Fitting a nanobody to a STAS/SEC14 domain-containing protein

How does a binder hold a surface that is greasy and polar at once? This site, on a STAS/SEC14 domain-containing protein from Mesonia, has a β-strand rich in isoleucine and valine, a glutamate nearby and an N-terminal loop alongside. A partner has to cover hydrocarbon without depriving the polar groups of hydrogen bonds.

The target sequence: MPRTSPIIVISNEISTVEIYESYAISTITEGLALDHEHIDWFSDLFDKYYPNTKFGYIANRVNAYSINPLTYYRTAQYKNLSAFAIVCKSQRQKDMAFYEKRFYNKPFNVFMEIENAINWVEETI

The starting nanobody: QVQLQESGGGLVQPGGSLRLSCAASGRTSSILAMSWFRQAPGKEREFVATAIPGSGRTFYADSVQGRFTVSRDNAKNTVYLQMNSLKPEDTAVYYCAINEGVYIIYDPDYWGQGTQVTVSS

This is the structural model for those sequences.
Amino acid sequence: MPRTSPIIVISNEISTVEIYESYAISTITEGLALDHEHIDWFSDLFDKYYPNTKFGYIANRVNAYSINPLTYYRTAQYKNLSAFAIVCKSQRQKDMAFYEKRFYNKPFNVFMEIENAINWVEETI
Amino acid sequence: QVQLQESGGGLVQPGGSLRLSCAASGRTSSILAMSWFRQAPGKEREFVATAIPGSGRTFYADSVQGRFTVSRDNAKNTVYLQMNSLKPEDTAVYYCAINEGVYIIYDPDYWGQGTQVTVSS
Repeated sequence: MPRTSPIIVISNEISTVEIYESYAISTITEGLALDHEHIDWFSDLFDKYYPNTKFGYIANRVNAYSINPLTYYRTAQYKNLSAFAIVCKSQRQKDMAFYEKRFYNKPFNVFMEIENAINWVEETI
Repeated sequence: QVQLQESGGGLVQPGGSLRLSCAASGRTSSILAMSWFRQAPGKEREFVATAIPGSGRTFYADSVQGRFTVSRDNAKNTVYLQMNSLKPEDTAVYYCAINEGVYIIYDPDYWGQGTQVTVSS
């Protein structure tokens, strides 16, 4: 089965983000230390492309990066973001993602395959 | 300014294979996406394949899925299109295209000159 293509792809020093109709897939730049200022950028991006619709966010963890886990409290307050998924490449990454889940109080799940994350996001929003 | 040079086109029999290359030169630091399009005589230019930087994800038009493979060598700023199981309906001029900054999947910023692929007995 052919995969759905993204509508738009945006890339900068923070992330490469693939925009779909109801979800976005983000690949964070190698080595980034994700913090509050980066959440501002994502918020502006999602206001532009998902202004009046519920959507899901999928973190495709191809690269190594760190995240200040307190930023999840801000991310959880974003009204239209209804599902947060992390796609991991190893069980070790999956275990680490489960620690991050503790900081996010809305639907949050961890997967090994991006297609499963997409399916879950589409069912949850 | 970015220059794009396609190569690898030619005449091939149905069922055959070709490998296209597109090398980007000049001011390449701003290249976000490298893609392939094609235009058959009397038809509009259509999307064929793209490789998204960062994630490594690839996307194909339905008509080529499973037969064509796009790949990218970032060190050489070169994108490749491996075309297998070629059919007469694959006959077209194949264009390399790039996006800088925002990638809009059917609206590239710059186009190459094109390379002819002809699939014929």

All the structures and binding outcomes here come from computation, and none has been measured. Residues are numbered sequentially along each chain, with no antibody numbering scheme.

At the start, the binder's CDR3 lies along the strand: Y103 pairs its backbone with the target's V9, V102 touches target I10, and I105 reaches target S5. In CDR1, L32 rests on target S11. In CDR2, I52 covers target V9 and E18, S55 and R57 bond to that glutamate, and F59 lies against the target's N-terminal loop. Each mutant is made from the best design so far, the incumbent, and compared with it.

1. What is the predicted binding outcome of S55K+Y103N? A reduction, so the starting design stays. In the incumbent, S55 hydrogen-bonds to the target's E18 and Y103 lies against target V9. The mutant has no reliable pose, so its contacts are unknown. Lysine might seem a natural partner for glutamate, but it is much longer than serine, while asparagine offers less nonpolar surface than tyrosine. Either could be responsible.

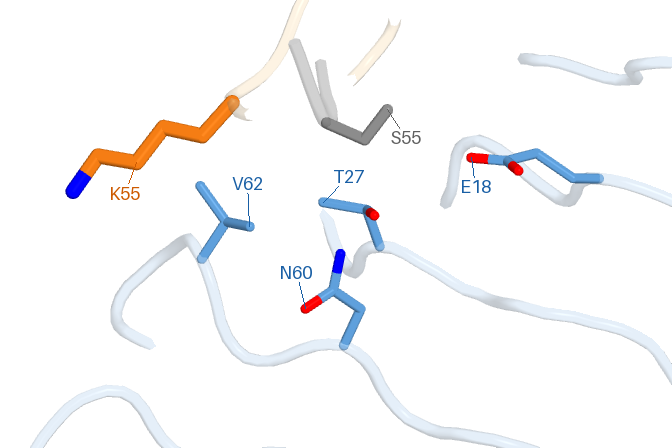
S55K laid onto the earlier design's pose near target E18, T27, N60 and V62, with the old side chain gray, the new one orange and target residues blue. Dashes in these pictures mark polar contacts in a single prediction; the text goes by what most predictions agree on, which may be fewer bonds.

2. Might G101N+V102A be expected to bind the target more poorly? No, it should bind better, and it becomes the incumbent. In CDR3, A102 still rests on the target's I10, as valine did, and N101 only grazes target V9, much like the glycine before it. Over in CDR2, R57 gains contact with target I114. The loop may settle more comfortably, but neither mutation can be credited alone.

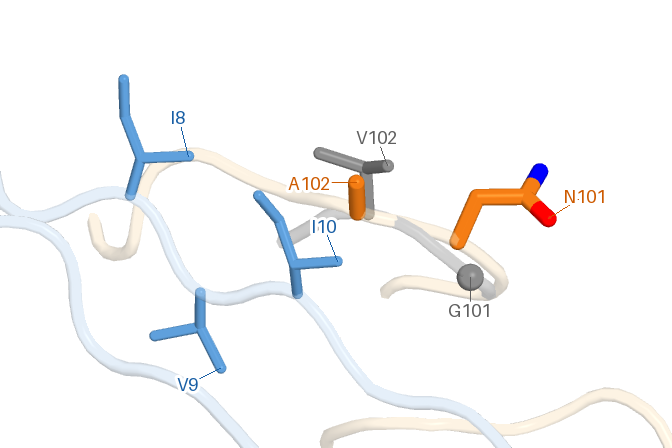
G101N+V102A beside target I8, V9 and I10.

3. Is I104R a predicted upgrade over the incumbent? Yes, and it is carried forward. The CDR3 isoleucine barely reaches the target's I7 and I8, whereas arginine lies against I8. Arginine has a hydrocarbon stem beneath its charge, which plausibly covers the isoleucine while the tip stays in water.

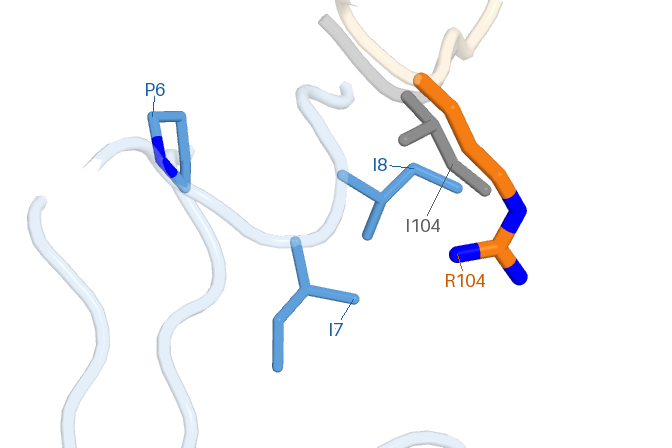
I104R with target P6, I7 and I8.

4. If S55A+Y106V went into the binder, would the modelled complex be more or less stable? Much less stable, so both are dropped. Alanine lacks the hydroxyl with which S55 bonds to the target's E18, and it touches target T16 in place of T27. In CDR3, V106 loses tyrosine's hydrogen bond to target S5, and F59 also slips off target R3 and T4. Giving up both polar links is a likely cost, though their shares are unknown.

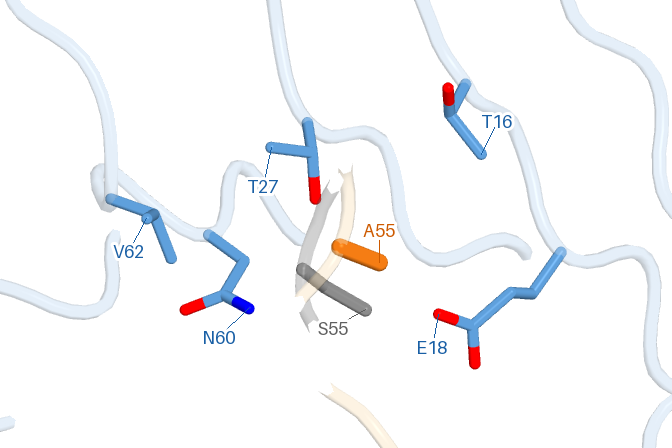
S55A among target T16, E18, T27, N60 and V62.

5. Which bin would a prediction choose for I52Y+Y103F: stronger binder, weaker binder or no change? Weaker, by a wide margin, and the incumbent stands. No dependable pose emerges. I52 normally sits against the target's V9 and E18, where a tyrosine ring may be too bulky. Y103F removes only a hydroxyl from a residue that bonds to target V9 through its backbone, so it seems the milder change, although the two are not separated here.

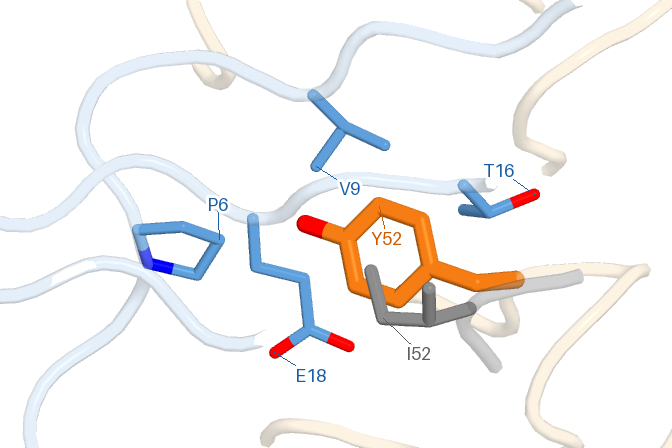
I52Y near target P6, V9, T16 and E18.

6. How is binding predicted to respond to A33I? It declines, and alanine stays. This CDR1 position has no steady contact until isoleucine reaches the target's V9. In exchange, the binder's Y103 stops packing on V9 and R104 leaves target I8. The added bulk appears to displace CDR3, so a new hydrophobic contact need not be a net gain.

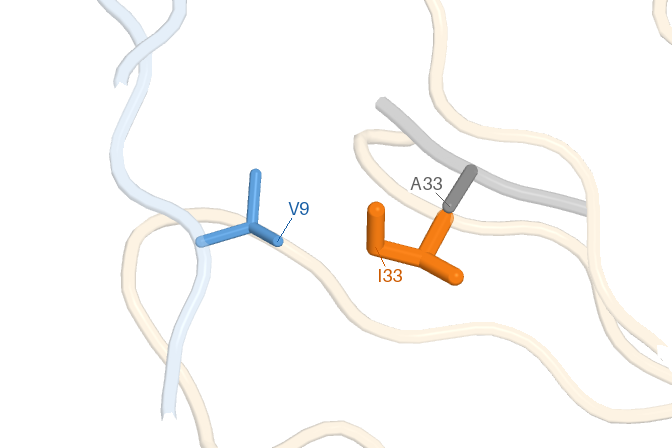
A33I next to target V9.

7. Should we expect poorer binding from G54V+F59Y? Yes, far poorer, and neither mutation is kept. In the incumbent's CDR2, G54 skims the target's T27 and V62, while F59 spreads across target R3 through P6. The mutant cannot be placed with confidence. Valine may crowd a spot suited to glycine, or the added hydroxyl may disturb the ring's fit.

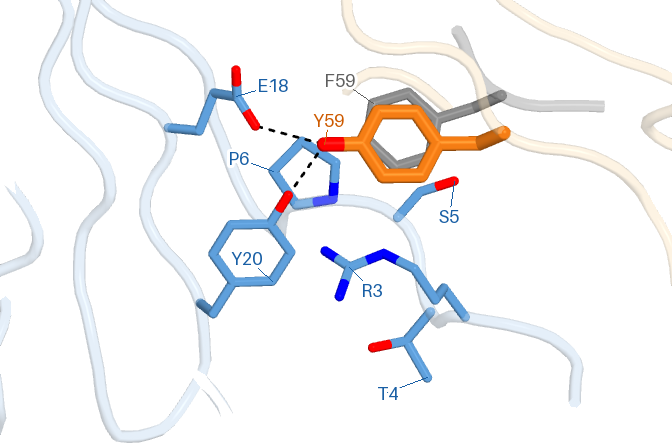
F59Y with target R3, T4, S5, P6, E18 and Y20.

8. Is L32P+S55F+F59L+Y106W an upgrade in predicted binding? No, it is a steep downgrade and is discarded. The original residues all touch the target: L32 at its S11, S55 at its E18 and T27, F59 at its N-terminal loop and Y106 at its S5. Proline constrains the backbone, and phenylalanine cannot replace a hydroxyl's bond, but with no trustworthy pose the loss cannot be assigned to any one change.

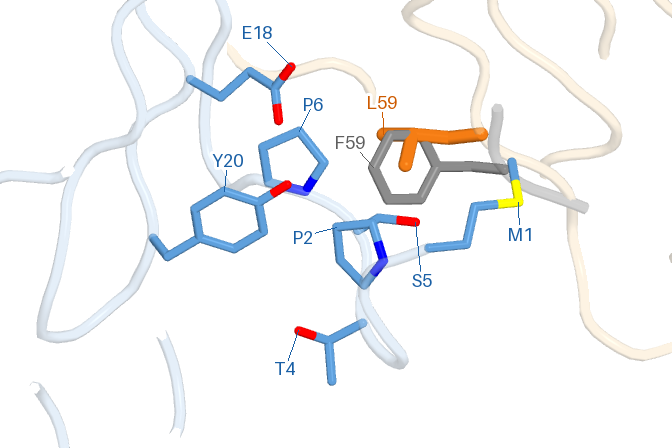
F59L with the target's N-terminal loop, E18 and Y20.

9. With S55N+Y103F in the binder, would the computed complex gain or lose stability? It would lose some, so the incumbent remains. N55 keeps the hydrogen bond to the target's E18 and the contact with target T27, and F103 holds target V9 as tyrosine does. The visible difference is that the binder's I52 comes off E18. The larger amide may shift CDR2, but contacts this similar explain little.

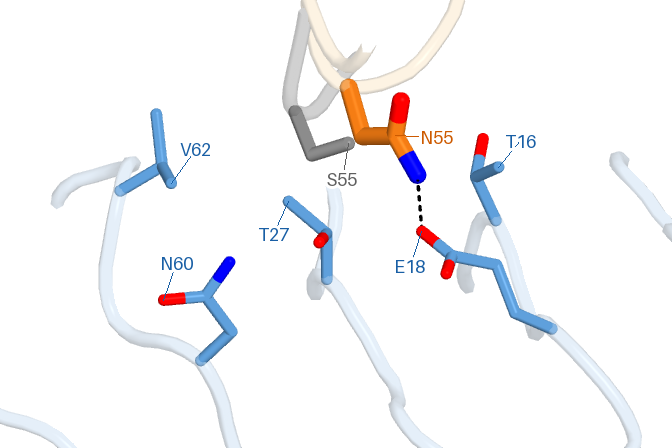
S55N with target T16, E18, T27, N60 and V62.

10. Does Y103R+Y106R sort as a stronger, weaker or unchanged binder in the model? Stronger, and it takes over as incumbent. Locally this looks like a loss: both arginines merely brush the target, the tyrosines' bonds to target V9 and S5 disappear, and R104 leaves target I8. However, the binder's I105 now pairs its backbone with target I7 and packs on V9, while I52 gains target P6. R57 is also no longer close to the like charge of target R3. The benefit probably comes from CDR3 reseating along the strand.

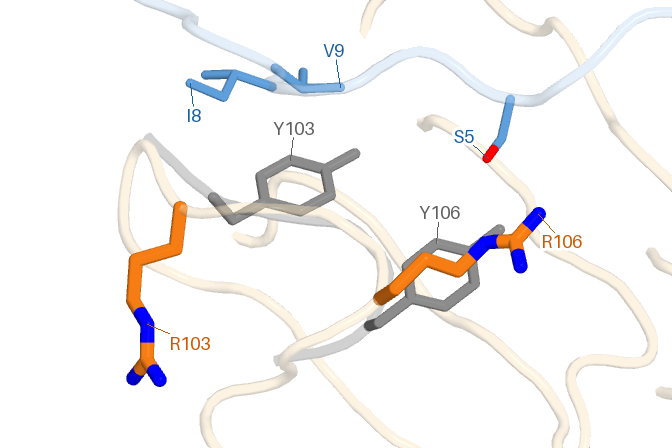
Y103R+Y106R near target S5, I8 and V9.

11. What does S55N alone do to predicted binding? It lowers it, so serine stays. Asparagine preserves the hydrogen bond to the target's E18 and adds contact with target T27. Elsewhere, the framework's Q65 gains target P2, while R57 loses target I114. With the mutation isolated, we can infer that bonding to the glutamate is not enough, and that the size or geometry of the donor matters too.

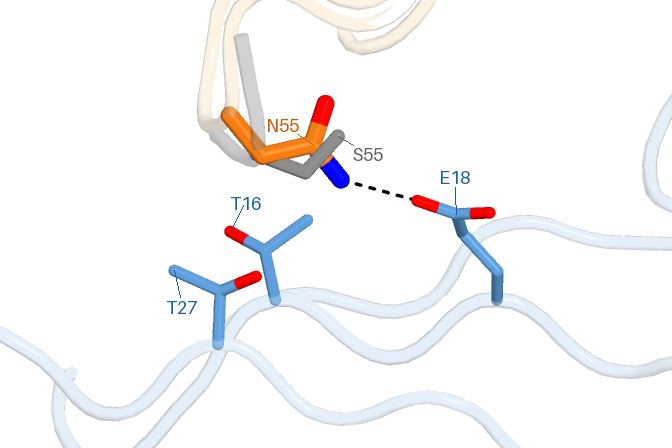
S55N beside target T16, E18 and T27.

12. Might S30N+P53V be expected to weaken binding? Yes, weaker binding is expected, and the pair is set aside. Neither position 30 in CDR1 nor position 53 in CDR2 touches the target steadily, before or after. The contacts offer no explanation, though replacing a proline could alter the loop's shape.

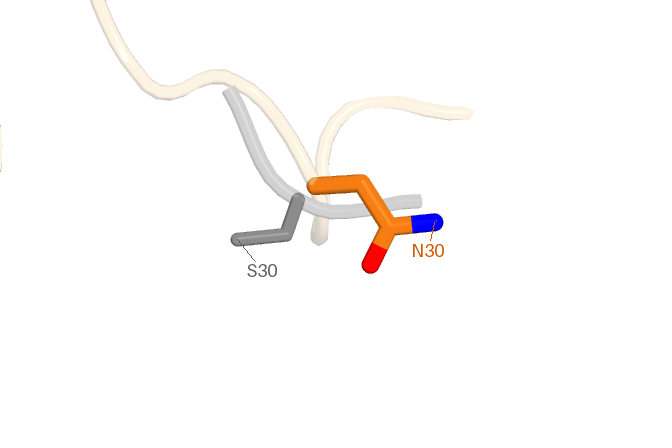
S30N, with no target residue close enough to draw.

13. Does the model rate S30N+A33I an upgrade? No, a downgrade, and the incumbent holds. N30 stays clear of the target, and I33 again reaches target V9. This time the binder's R57 loses its packing against target E18, while F59 picks up target R3. Together with mutant 6, this suggests that bulk at position 33 unsettles the surrounding interface.

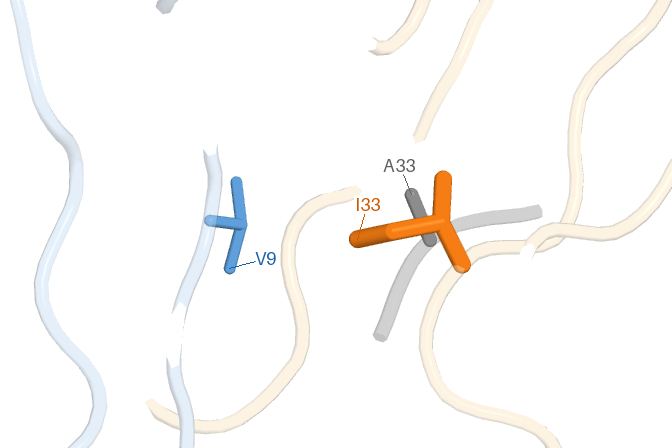
A33I against target V9.

14. Would S30N+L32A+P53V+P108A make the predicted complex more or less stable? More stable, and all four are carried forward. In CDR1, A32 keeps leucine's contact with the target's V9 but gives up target S11, whose backbone now hydrogen-bonds to the binder's N101. The framework's F47 gains target M1 and P2, although I52 loses target P6 and E18. V53 just brushes target T16, and N30 and CDR3's A108 make no steady contact. Since mutant 12 has the same parent, adding L32A+P108A is what reverses the outcome. The smaller residue at 32 may make room for N101, but the two additions are never tested apart.

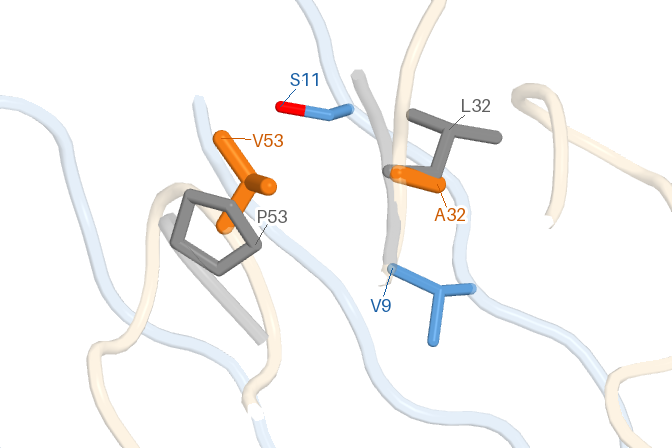
L32A+P53V with target V9 and S11.

15. Where does G54T fall in the prediction: stronger, weaker or unchanged? Far weaker, so glycine is retained. Threonine turns a glancing contact with the target's T16 into packing and a hydrogen bond. Yet the binder's F47 loses target M1 and P2, and I105 loses M1 as well. A branched side chain here may tilt the binder or strain CDR2, which would also fit mutant 7.

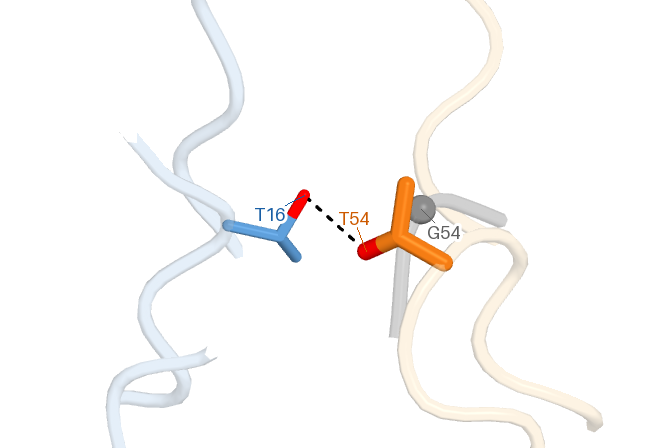
G54T beside target T16.

16. What binding outcome is computed for T50I+I52L? A large reduction, leaving the incumbent in place. In CDR2, T50 lightly touches the target's M1 and I52 packs on target V9, but the mutant yields no credible pose. Leucine has isoleucine's size with different branching, so shape may matter here, although the bulkier, nonpolar I50 could equally be the cause.

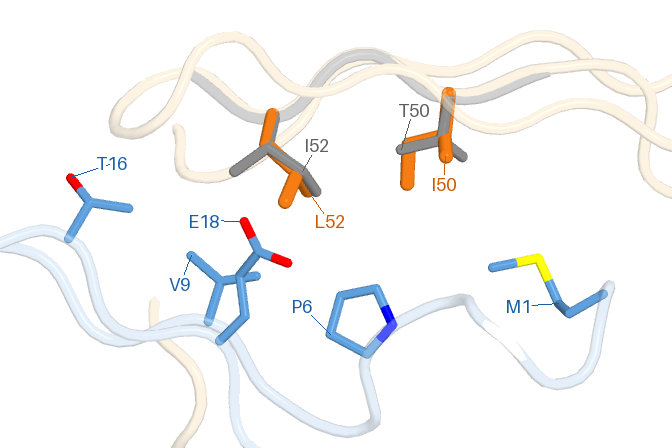
T50I+I52L laid onto the earlier design's pose near target M1, P6, V9, T16 and E18.

17. Is poorer binding expected of V53P+I105S? Yes, much poorer, and it is not adopted. I105 nestles against the target's M1, P6, I7 and V9 and pairs its backbone with I7, whereas serine holds no steady contact. The binder's F47 and R106 also release target M1, though I52 regains target E18. Restoring proline at 53 removes only a faint touch on target T16. Losing the isoleucine is the likelier cause, but it is not isolated.

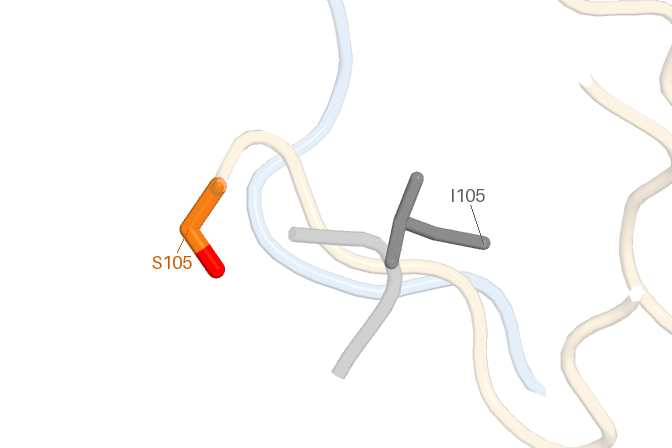
I105S with the old binder laid onto the new pose and no target residue close enough to draw.

The best design overall is mutant 14, which carries S30N+L32A+P53V+G101N+V102A+Y103R+I104R+Y106R+P108A. Its interface is modelled with confidence, and it is predicted to bind far better than the start.

Its sequence: QVQLQESGGGLVQPGGSLRLSCAASGRTSNIAAMSWFRQAPGKEREFVATAIVGSGRTFYADSVQGRFTVSRDNAKNTVYLQMNSLKPEDTAVYYCAINENARRIRDADYWGQGTQVTVSS

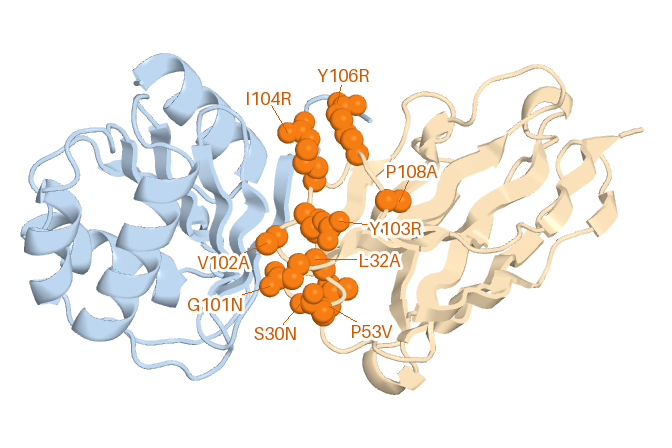
The whole final complex, with the target pale blue, the binder pale orange and side chains that differ from the start as orange spheres.

So what does this target want? The predictions favor a CDR3 that pairs with its strand, with binder A102 bonding to the backbone of target V9, I105 to that of I7, and N101 to that of S11. They favor nonpolar cover beside those bonds: I105 across target M1, P6, I7 and V9, A32 and I52 on V9, and the stem of R104 on I8. Arginines at binder positions 103 and 106 are favored as a pair.

For the target's E18, the preferred partners are a small hydroxyl at binder position 55 and a salt bridge from R57, which also bonds to target Y20. The aromatic rings of binder F47 and F59 cover the target's N-terminal loop.

The predictions argue most directly against added bulk at binder positions 33, 54 and 55, where single mutations gain a local contact but lose others elsewhere. On less direct evidence, they also discourage replacing the binder's I52 or F59, or putting a small polar residue in place of I105.